The target is the co-chaperonin GroES: MAKVNIKPLEDKILVQANEAETTTASGLVIPDTAKEKPQEGTVVAVGPGRWDDDGAKRIPLDVSEGDTVIYSKYGGTEIKYNGEEYLILSARDVLAVVSK

The starting binder is a 94-residue minibinder: SEAEADALFRRMVRNFAKYVAGLNRRGSATDDEMFVIWMMLRHIVKNAGTPRQKRRARRAIRAARRNYRRYAKKDGLDPGWLPVFEALLAEVSQ

This is the structural model for those sequences.
């Protein structure tokens, strides 16, 4: 993954979408009835985390650069950087971490 | 390394189990969440290389199927998810 010079703030992460698979290995088409279709992406950058209630230390995010995450895109902000499309998300929009 | 790959595989399974446990605690499921389960299981199946990993993958798929069956009628889940879980089981079994 090429380095991207974008530093998310607080609990934000920078994600680049992966292609979604819509069939099983045997060719069975998976149901397409999801309303807010979750998407898969690779975490390119992570913020330092929000401060705790006392302002004494950062609460680190559960995701790291290189992780594969499943997320809801509706809270995110789309951006272009060097001809590539990315999404800035709050960590709360991450529905699951697949790991990589 | 083989050890690093196995550690990654175990994390995938752990993350999946946490996700399903959350649905069970809430007592419901949606087609969006079945889609998330599909996405997670696809990675687990693709990365299950050893016999032990394949056994763990099968357990994960069966847990998803059980979750689906628990909520399918109550929450109106798409009936097409059941064949998907069966297809994943077949894939893991070679």
């Amino acid at each position: 993954m090429a380095k991207v010079n974008i530093k998310p703030l607080e609990d934000k992460i920078l994600v680049q979408a992966n292609e979604a698979e819509t069939t099983t290995a045997s060719g069975l088409v998976i149901p397409d009835t999801a309303k807010e279709k979750p998407q898969e992406g690779t975490v390119v950058a992570v913020g330092p985390g929000r401060w705790d209630d006392d302002g004494a230390k950062r609460i680190p995010l559960d995701v790291s650069e290189g992780d594969t995450v499943i997320y809801s895109k509706y809270g995110g902000t789309e951006i272009k950087y060097n001809g590539e499309e990315y999404l800035i998300l709050s960590a709360r929009d991450v529905l699951a971490v697949v790991s990589k | 390394s083989e050890a690093e790959a196995d550690a990654l595989f175990r994390r995938m399974v752990r993350n999946f189990a946490k996700y399903v446990a959350g649905l069970n605690r809430r007592g419901s499921a949606t087609d969006d969440e079945m889609f998330v389960i599909w996405m997670m299981l696809r990675h687990i199946v693709k990365n299950a290389g050893t016999p032990r990993q394949k056994r763990r993958a099968r357990r994960a798929i069966r847990a998803a199927r059980r979750n689906y069956r628990r909520y399918a009628k109550k929450d109106g889940l798409d009936p097409g998810w059941l064949p998907v879980f069966e297809a994943l089981l077949a894939e893991v079994s070679q």

The site on GroES combines strands and loops. The strands contribute Q39, E40, T68, I70 and the run from L95 to S99, while the loops contribute the acidic E21 and E36, the nonpolar I30, P31 and P38, and small residues such as T23, T24, A25 and T33. The binder lays helix 2 across the middle of this surface, with helix 1 beside the target's C-terminal strand and helix 4 against the loop running from T23 to P31.

All structures and outcomes here come from a computational model and remain predictions, untested by experiment. Each variant is built on, and compared with, the best design so far, called the incumbent. Substitutions always refer to the binder.

L8Y, in helix 1, is predicted to destabilize the complex. The leucine rests against the target's S99 and K100, whereas the tyrosine keeps S99 and trades K100 for V97. Farther away, the binder's W38 leaves the target's T23 and T24 for E21. The larger ring may shift how the binder sits, though these exchanges do not clearly explain the loss.

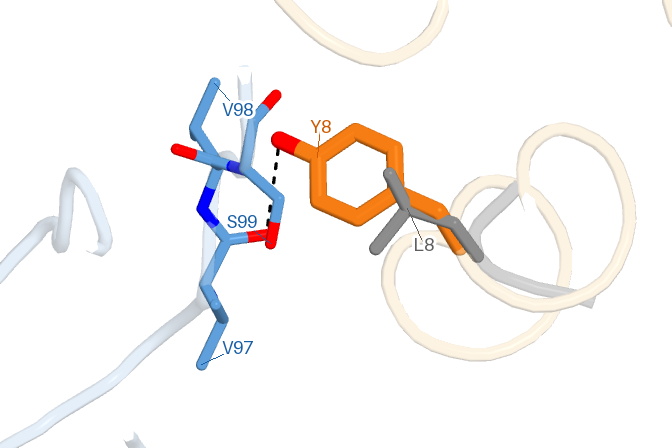
L8Y near the target's V97, V98 and S99, with the old binder laid onto the new pose, the old side chain in gray, the new one in orange and target residues in blue. Dashes in these pictures mark polar contacts in a single prediction; the text counts only contacts that most of the models share.

F35H, in helix 2, is predicted to stabilize the complex. Histidine lies against the target's I30 and P38 just as phenylalanine does, and elsewhere the binder's R11 gains a hydrogen bond to the backbone of target K100. A smaller, more polar ring may suit a spot bordered by a polar loop, since it can still cover the two nonpolar side chains. This variant becomes the incumbent.

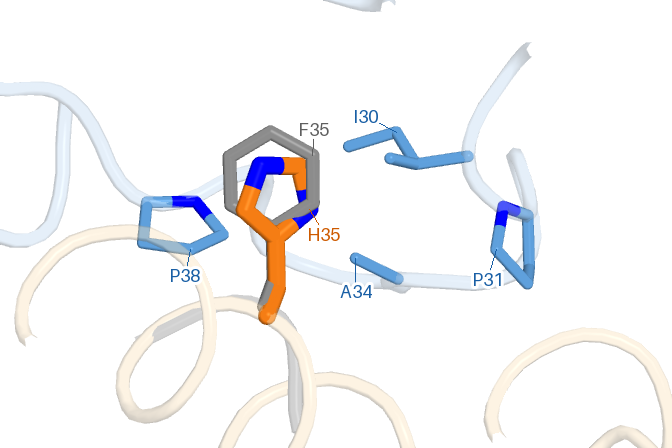
F35H with the target's I30, P31, A34 and P38.

D31N leaves predicted stability essentially unchanged. The aspartate, in helix 2, hydrogen-bonds to the target's T33, while the asparagine stays in contact without that bond. Neither the charge nor the bond appears to matter much, and D31 is retained.

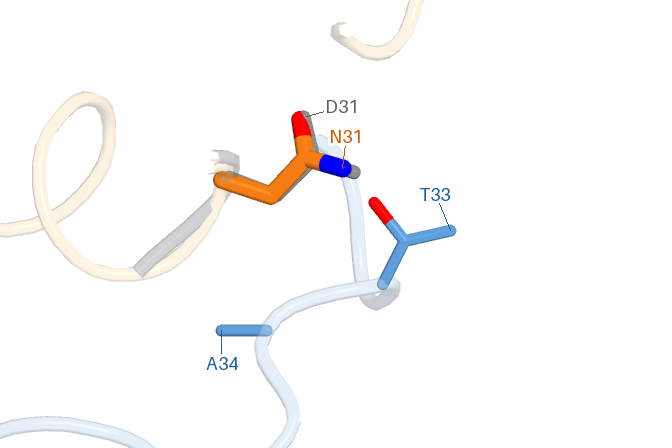
D31N beside the target's T33 and A34.

The helix 1 pair N15S/Y19A is predicted to destabilize the complex. N15 hydrogen-bonds to the backbone of the target's V97, which the shorter serine scarcely reaches, and alanine gives up the contact that Y19 makes with target A96. Exposed backbone on a strand needs a polar partner at the right distance, so the lost bond is a plausible cause, but the lost ring could matter too.

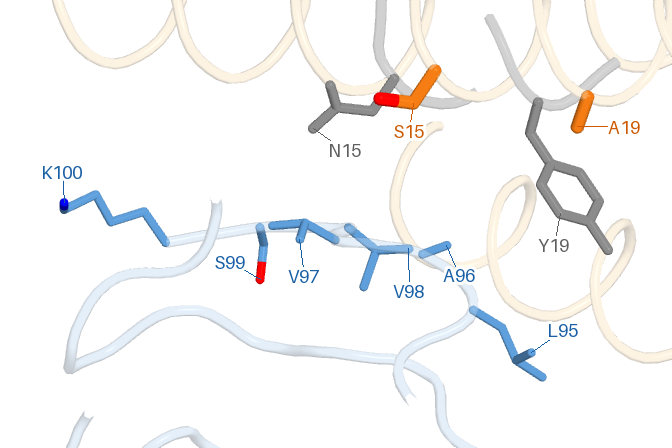
N15S/Y19A along the target's L95 to K100.

With R14L/R42Q/D78Y, the model predicts a strongly destabilized complex. In helix 2, R42 forms salt bridges with the target's E21 and E40, and glutamine offers only a hydrogen bond to E21. Tyrosine at loop position 78 keeps target P31 but loses T33, and position 14 loses a glancing contact with target K100. Removing a positive charge from between two glutamates is the most obvious cost, although the three effects cannot be separated.

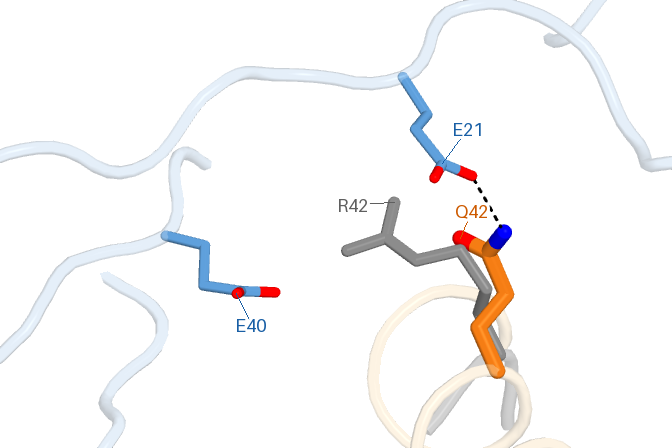
R42Q with the target's E21 and E40.

R14A/G80M/E91A is also predicted to destabilize the complex by a wide margin. In helix 4, the new methionine makes contact with the target's P31, but alanine at 91 no longer reaches target A25. The binder's W81 and A87 lose their contacts with target I30 and T24, and its K46 loses a salt bridge to target E21. A bulky residue replacing glycine could be levering helix 4 off the loop. However, both this variant and the previous one remove R14, so that arginine may matter more than its faint contact suggests.

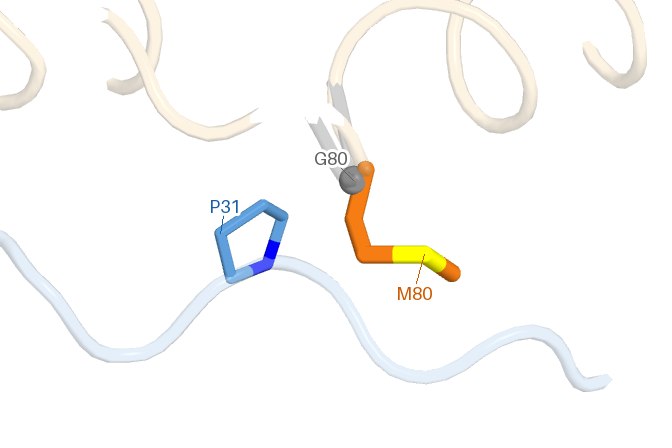
G80M next to the target's P31.

Y19F/M40L is predicted to stabilize the complex. In helix 2, M40 touches only the target's A96, whereas leucine reaches I70, A96 and V98, and the binder's neighbouring V36 picks up target L95. Phenylalanine at 19 only grazes the target's L95 and A96. A branched hydrocarbon side chain seems to fit this nonpolar strand surface well, though the removal of the tyrosine hydroxyl may share the credit. Both substitutions pass into the incumbent.

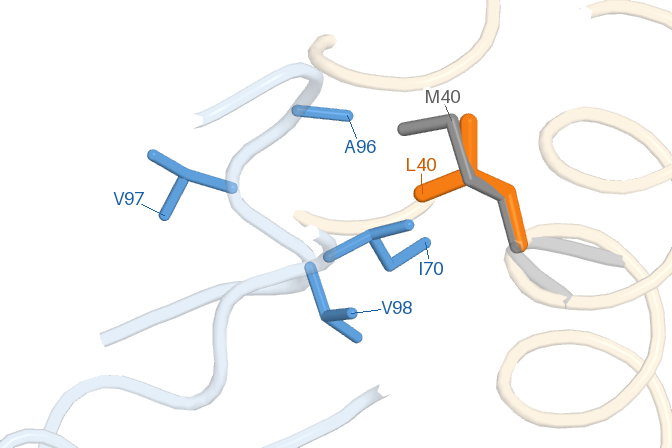
M40L against the target's I70, A96, V97 and V98.

For L8R, the prediction is no appreciable change in stability. Arginine replaces the leucine's packing against target S99 with a hydrogen bond to the same residue. This edge position evidently accepts a flexible, charged side chain, but the incumbent stays as it is.

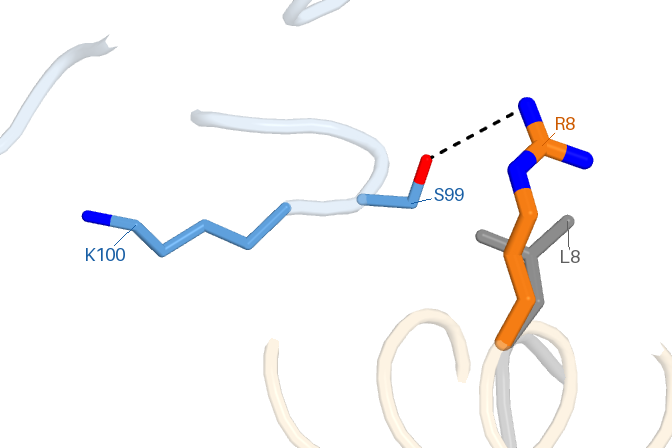
L8R near the target's S99 and K100.

Combined as L8R/D32K/M34Q, three substitutions are predicted to stabilize the complex. In helix 2, D32 sits against the target's A34 and E36 and hydrogen-bonds to the backbone of K35 and E36. Lysine instead forms a salt bridge with target E36 and a hydrogen bond to S72. R8 only brushes the target, and position 34 has no lasting contact before or after. Replacing an acid beside a glutamate with a base is an appealing explanation, especially as L8R alone is neutral, but D32K is not tested apart from M34Q. All three are carried forward.

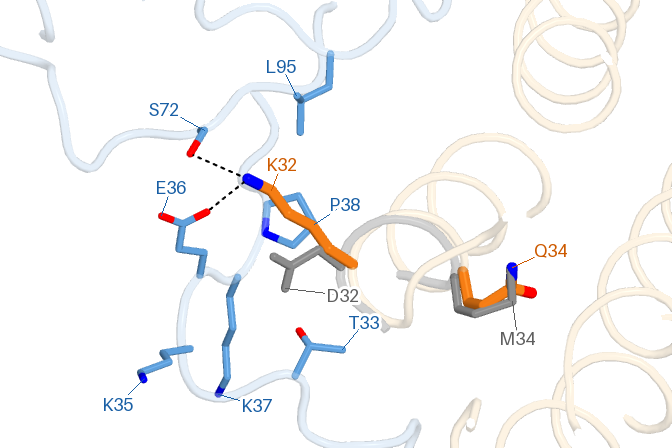
D32K/M34Q with the target's T33, K35, E36, K37, P38, S72 and L95.

L40R is predicted to destabilize the complex. Arginine still lies against the target's I70 and A96 but loses V98. Helix 1 also loosens, as M12 leaves target S99 and N15 loses its backbone hydrogen bond to target V97. A long, charged side chain probably sits poorly on this nonpolar patch and disturbs the contacts next to it.

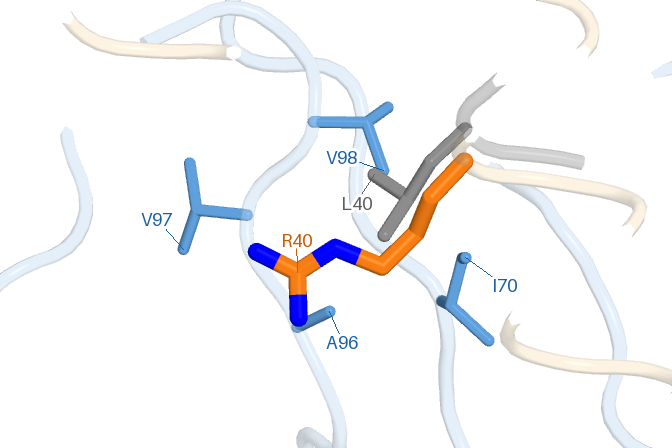
L40R against the target's I70, A96, V97 and V98.

G80N makes no real difference to predicted stability and is not adopted. Like glycine, asparagine only skims the target's P31, and no other contacts change. Glycine is therefore not required here, although this small residue says little about the earlier methionine.

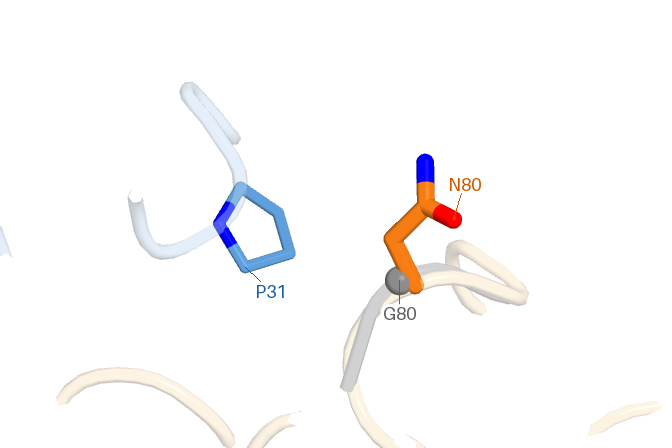
G80N next to the target's P31.

P83A, also in helix 4, is likewise predicted to be neutral. Proline and alanine both make only marginal contact with the target's L28. Alanine generally suits a helix better, but no benefit shows here, so the proline stays.

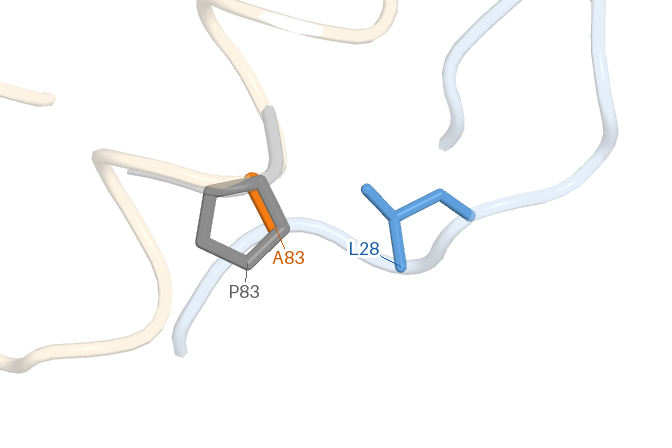
P83A near the target's L28.

W38F leaves the complex about as stable as before in the model. The helix 2 tryptophan spans the target's T23, T24 and I30, while phenylalanine keeps only I30, and the salt bridge from binder K46 to target E21 also disappears. Covering I30 may be the main job of this ring, with the other contacts adding little. The incumbent keeps W38.

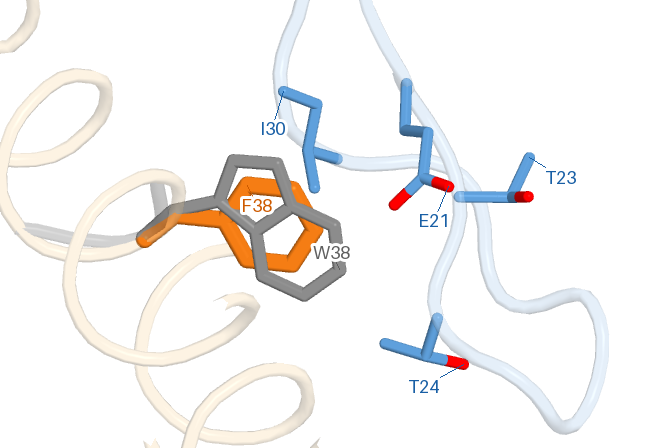
W38F with the target's E21, T23, T24 and I30.

L40N/P83A is predicted to destabilize the complex. Asparagine has only fleeting contact with the target's I70, A96 and V98, all of which leucine covers, and the binder's H35 loses target I30. Since P83A alone is neutral, L40N is the likely cause. Together with L40R, this suggests that the patch wants a nonpolar partner, as neither a charged nor a neutral polar group matches leucine.

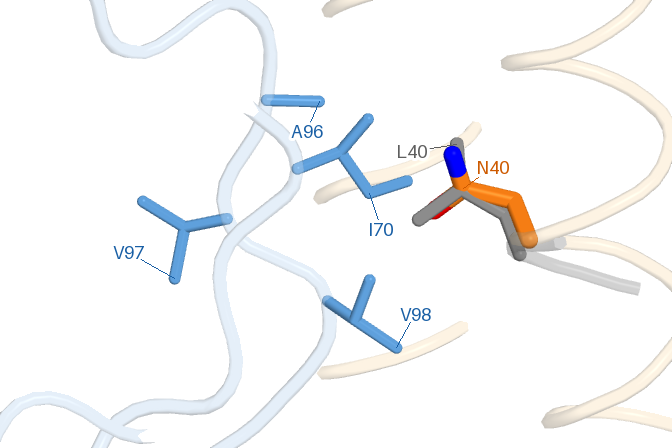
L40N against the target's I70, A96, V97 and V98.

R11M/N15F/A87Q is predicted to destabilize the complex severely. N15 by now hydrogen-bonds to the backbone of both V97 and V98 on the target; phenylalanine can do neither and lies against A96 instead. Methionine at 11 loses the arginine's slight contact with that strand. In helix 4, glutamine at 87 gives up target T24 and hydrogen-bonds to S26, while the binder's E91 loses target A25. Both variants that replace N15 fare worse, which points to its backbone bonds, though each carries other substitutions.

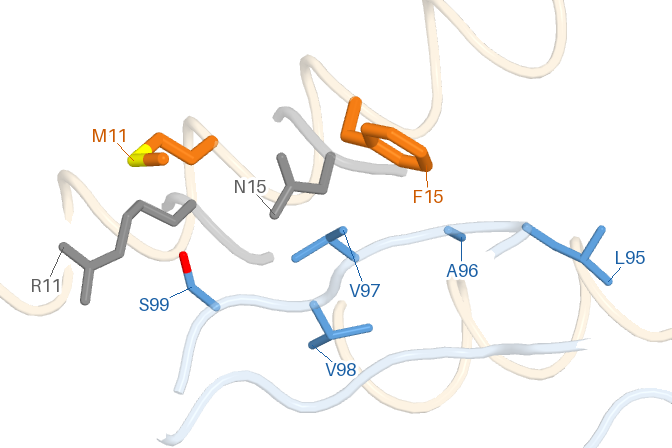
N15F and R11M along the target's L95 to S99.

K32E/M39I has no clear effect on predicted stability and is not kept. Glutamate loses the lysine's bonds to the target's E36 and S72. Isoleucine at 39 holds on to target E40 and I70 but loses P38 and Q39. The contacts do not explain why these losses cost so little. Unless the two substitutions offset each other, the K32 salt bridge is dispensable, which weakens it as the explanation for the earlier gain.

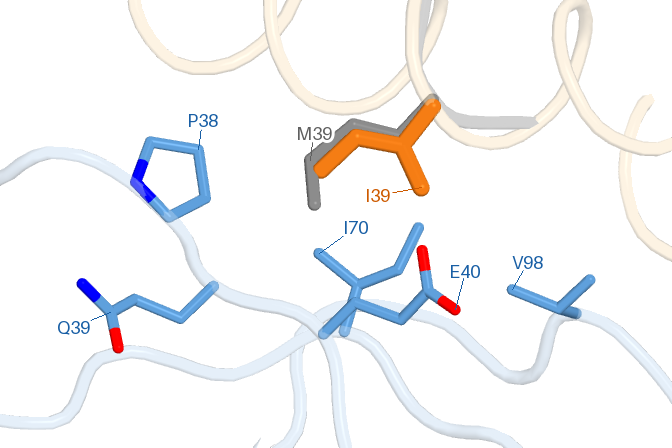
M39I with the target's P38, Q39, E40, I70 and V98.

The best design overall carries L8R/Y19F/D32K/M34Q/F35H/M40L. It is predicted to form a far more stable complex than the starting binder, and its interface is modelled with confidence.

Its sequence is: SEAEADARFRRMVRNFAKFVAGLNRRGSATDKEQHVIWMLLRHIVKNAGTPRQKRRARRAIRAARRNYRRYAKKDGLDPGWLPVFEALLAEVSQ

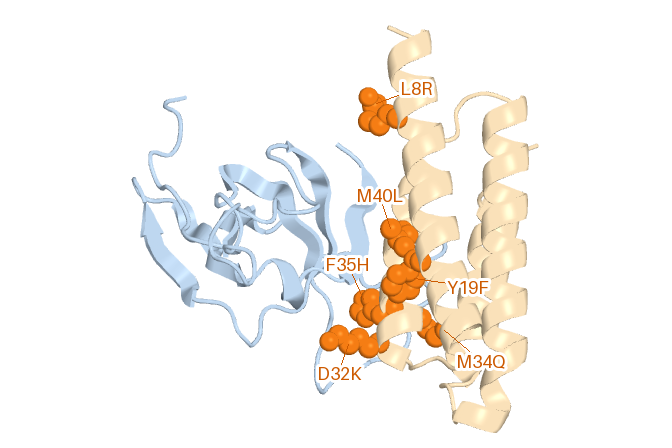
The whole final complex, with the target in pale blue, the binder in pale orange and the side chains that differ from the start as orange spheres.

The predictions favor a binder whose helix 2 covers the target's nonpolar surface, with leucine at 40 on I70, A96 and V98, supported by the binder's V36 and M39. Histidine is preferred to phenylalanine at 35, where it lies on target I30 and P38 and, in the final model, hydrogen-bonds to T33. Either tryptophan or phenylalanine serves at 38. In helix 4, W81 and V84 also cover target I30, and A87 and E91 rest against target T24 and A25.

Around this core, the predictions favor keeping asparagine at 15 to bond with the target's strand backbone and arginine at 42 to face its E21, although both preferences rest on combined substitutions. Lysine at 32 pairs with target E36 but appears optional, and positions 31, 80 and 83 tolerate the modest changes tried. The model argues most clearly against polar or charged side chains at 40 and tyrosine at 8, and it advises caution over removing R14 or adding bulk where helix 4 meets the target's loop.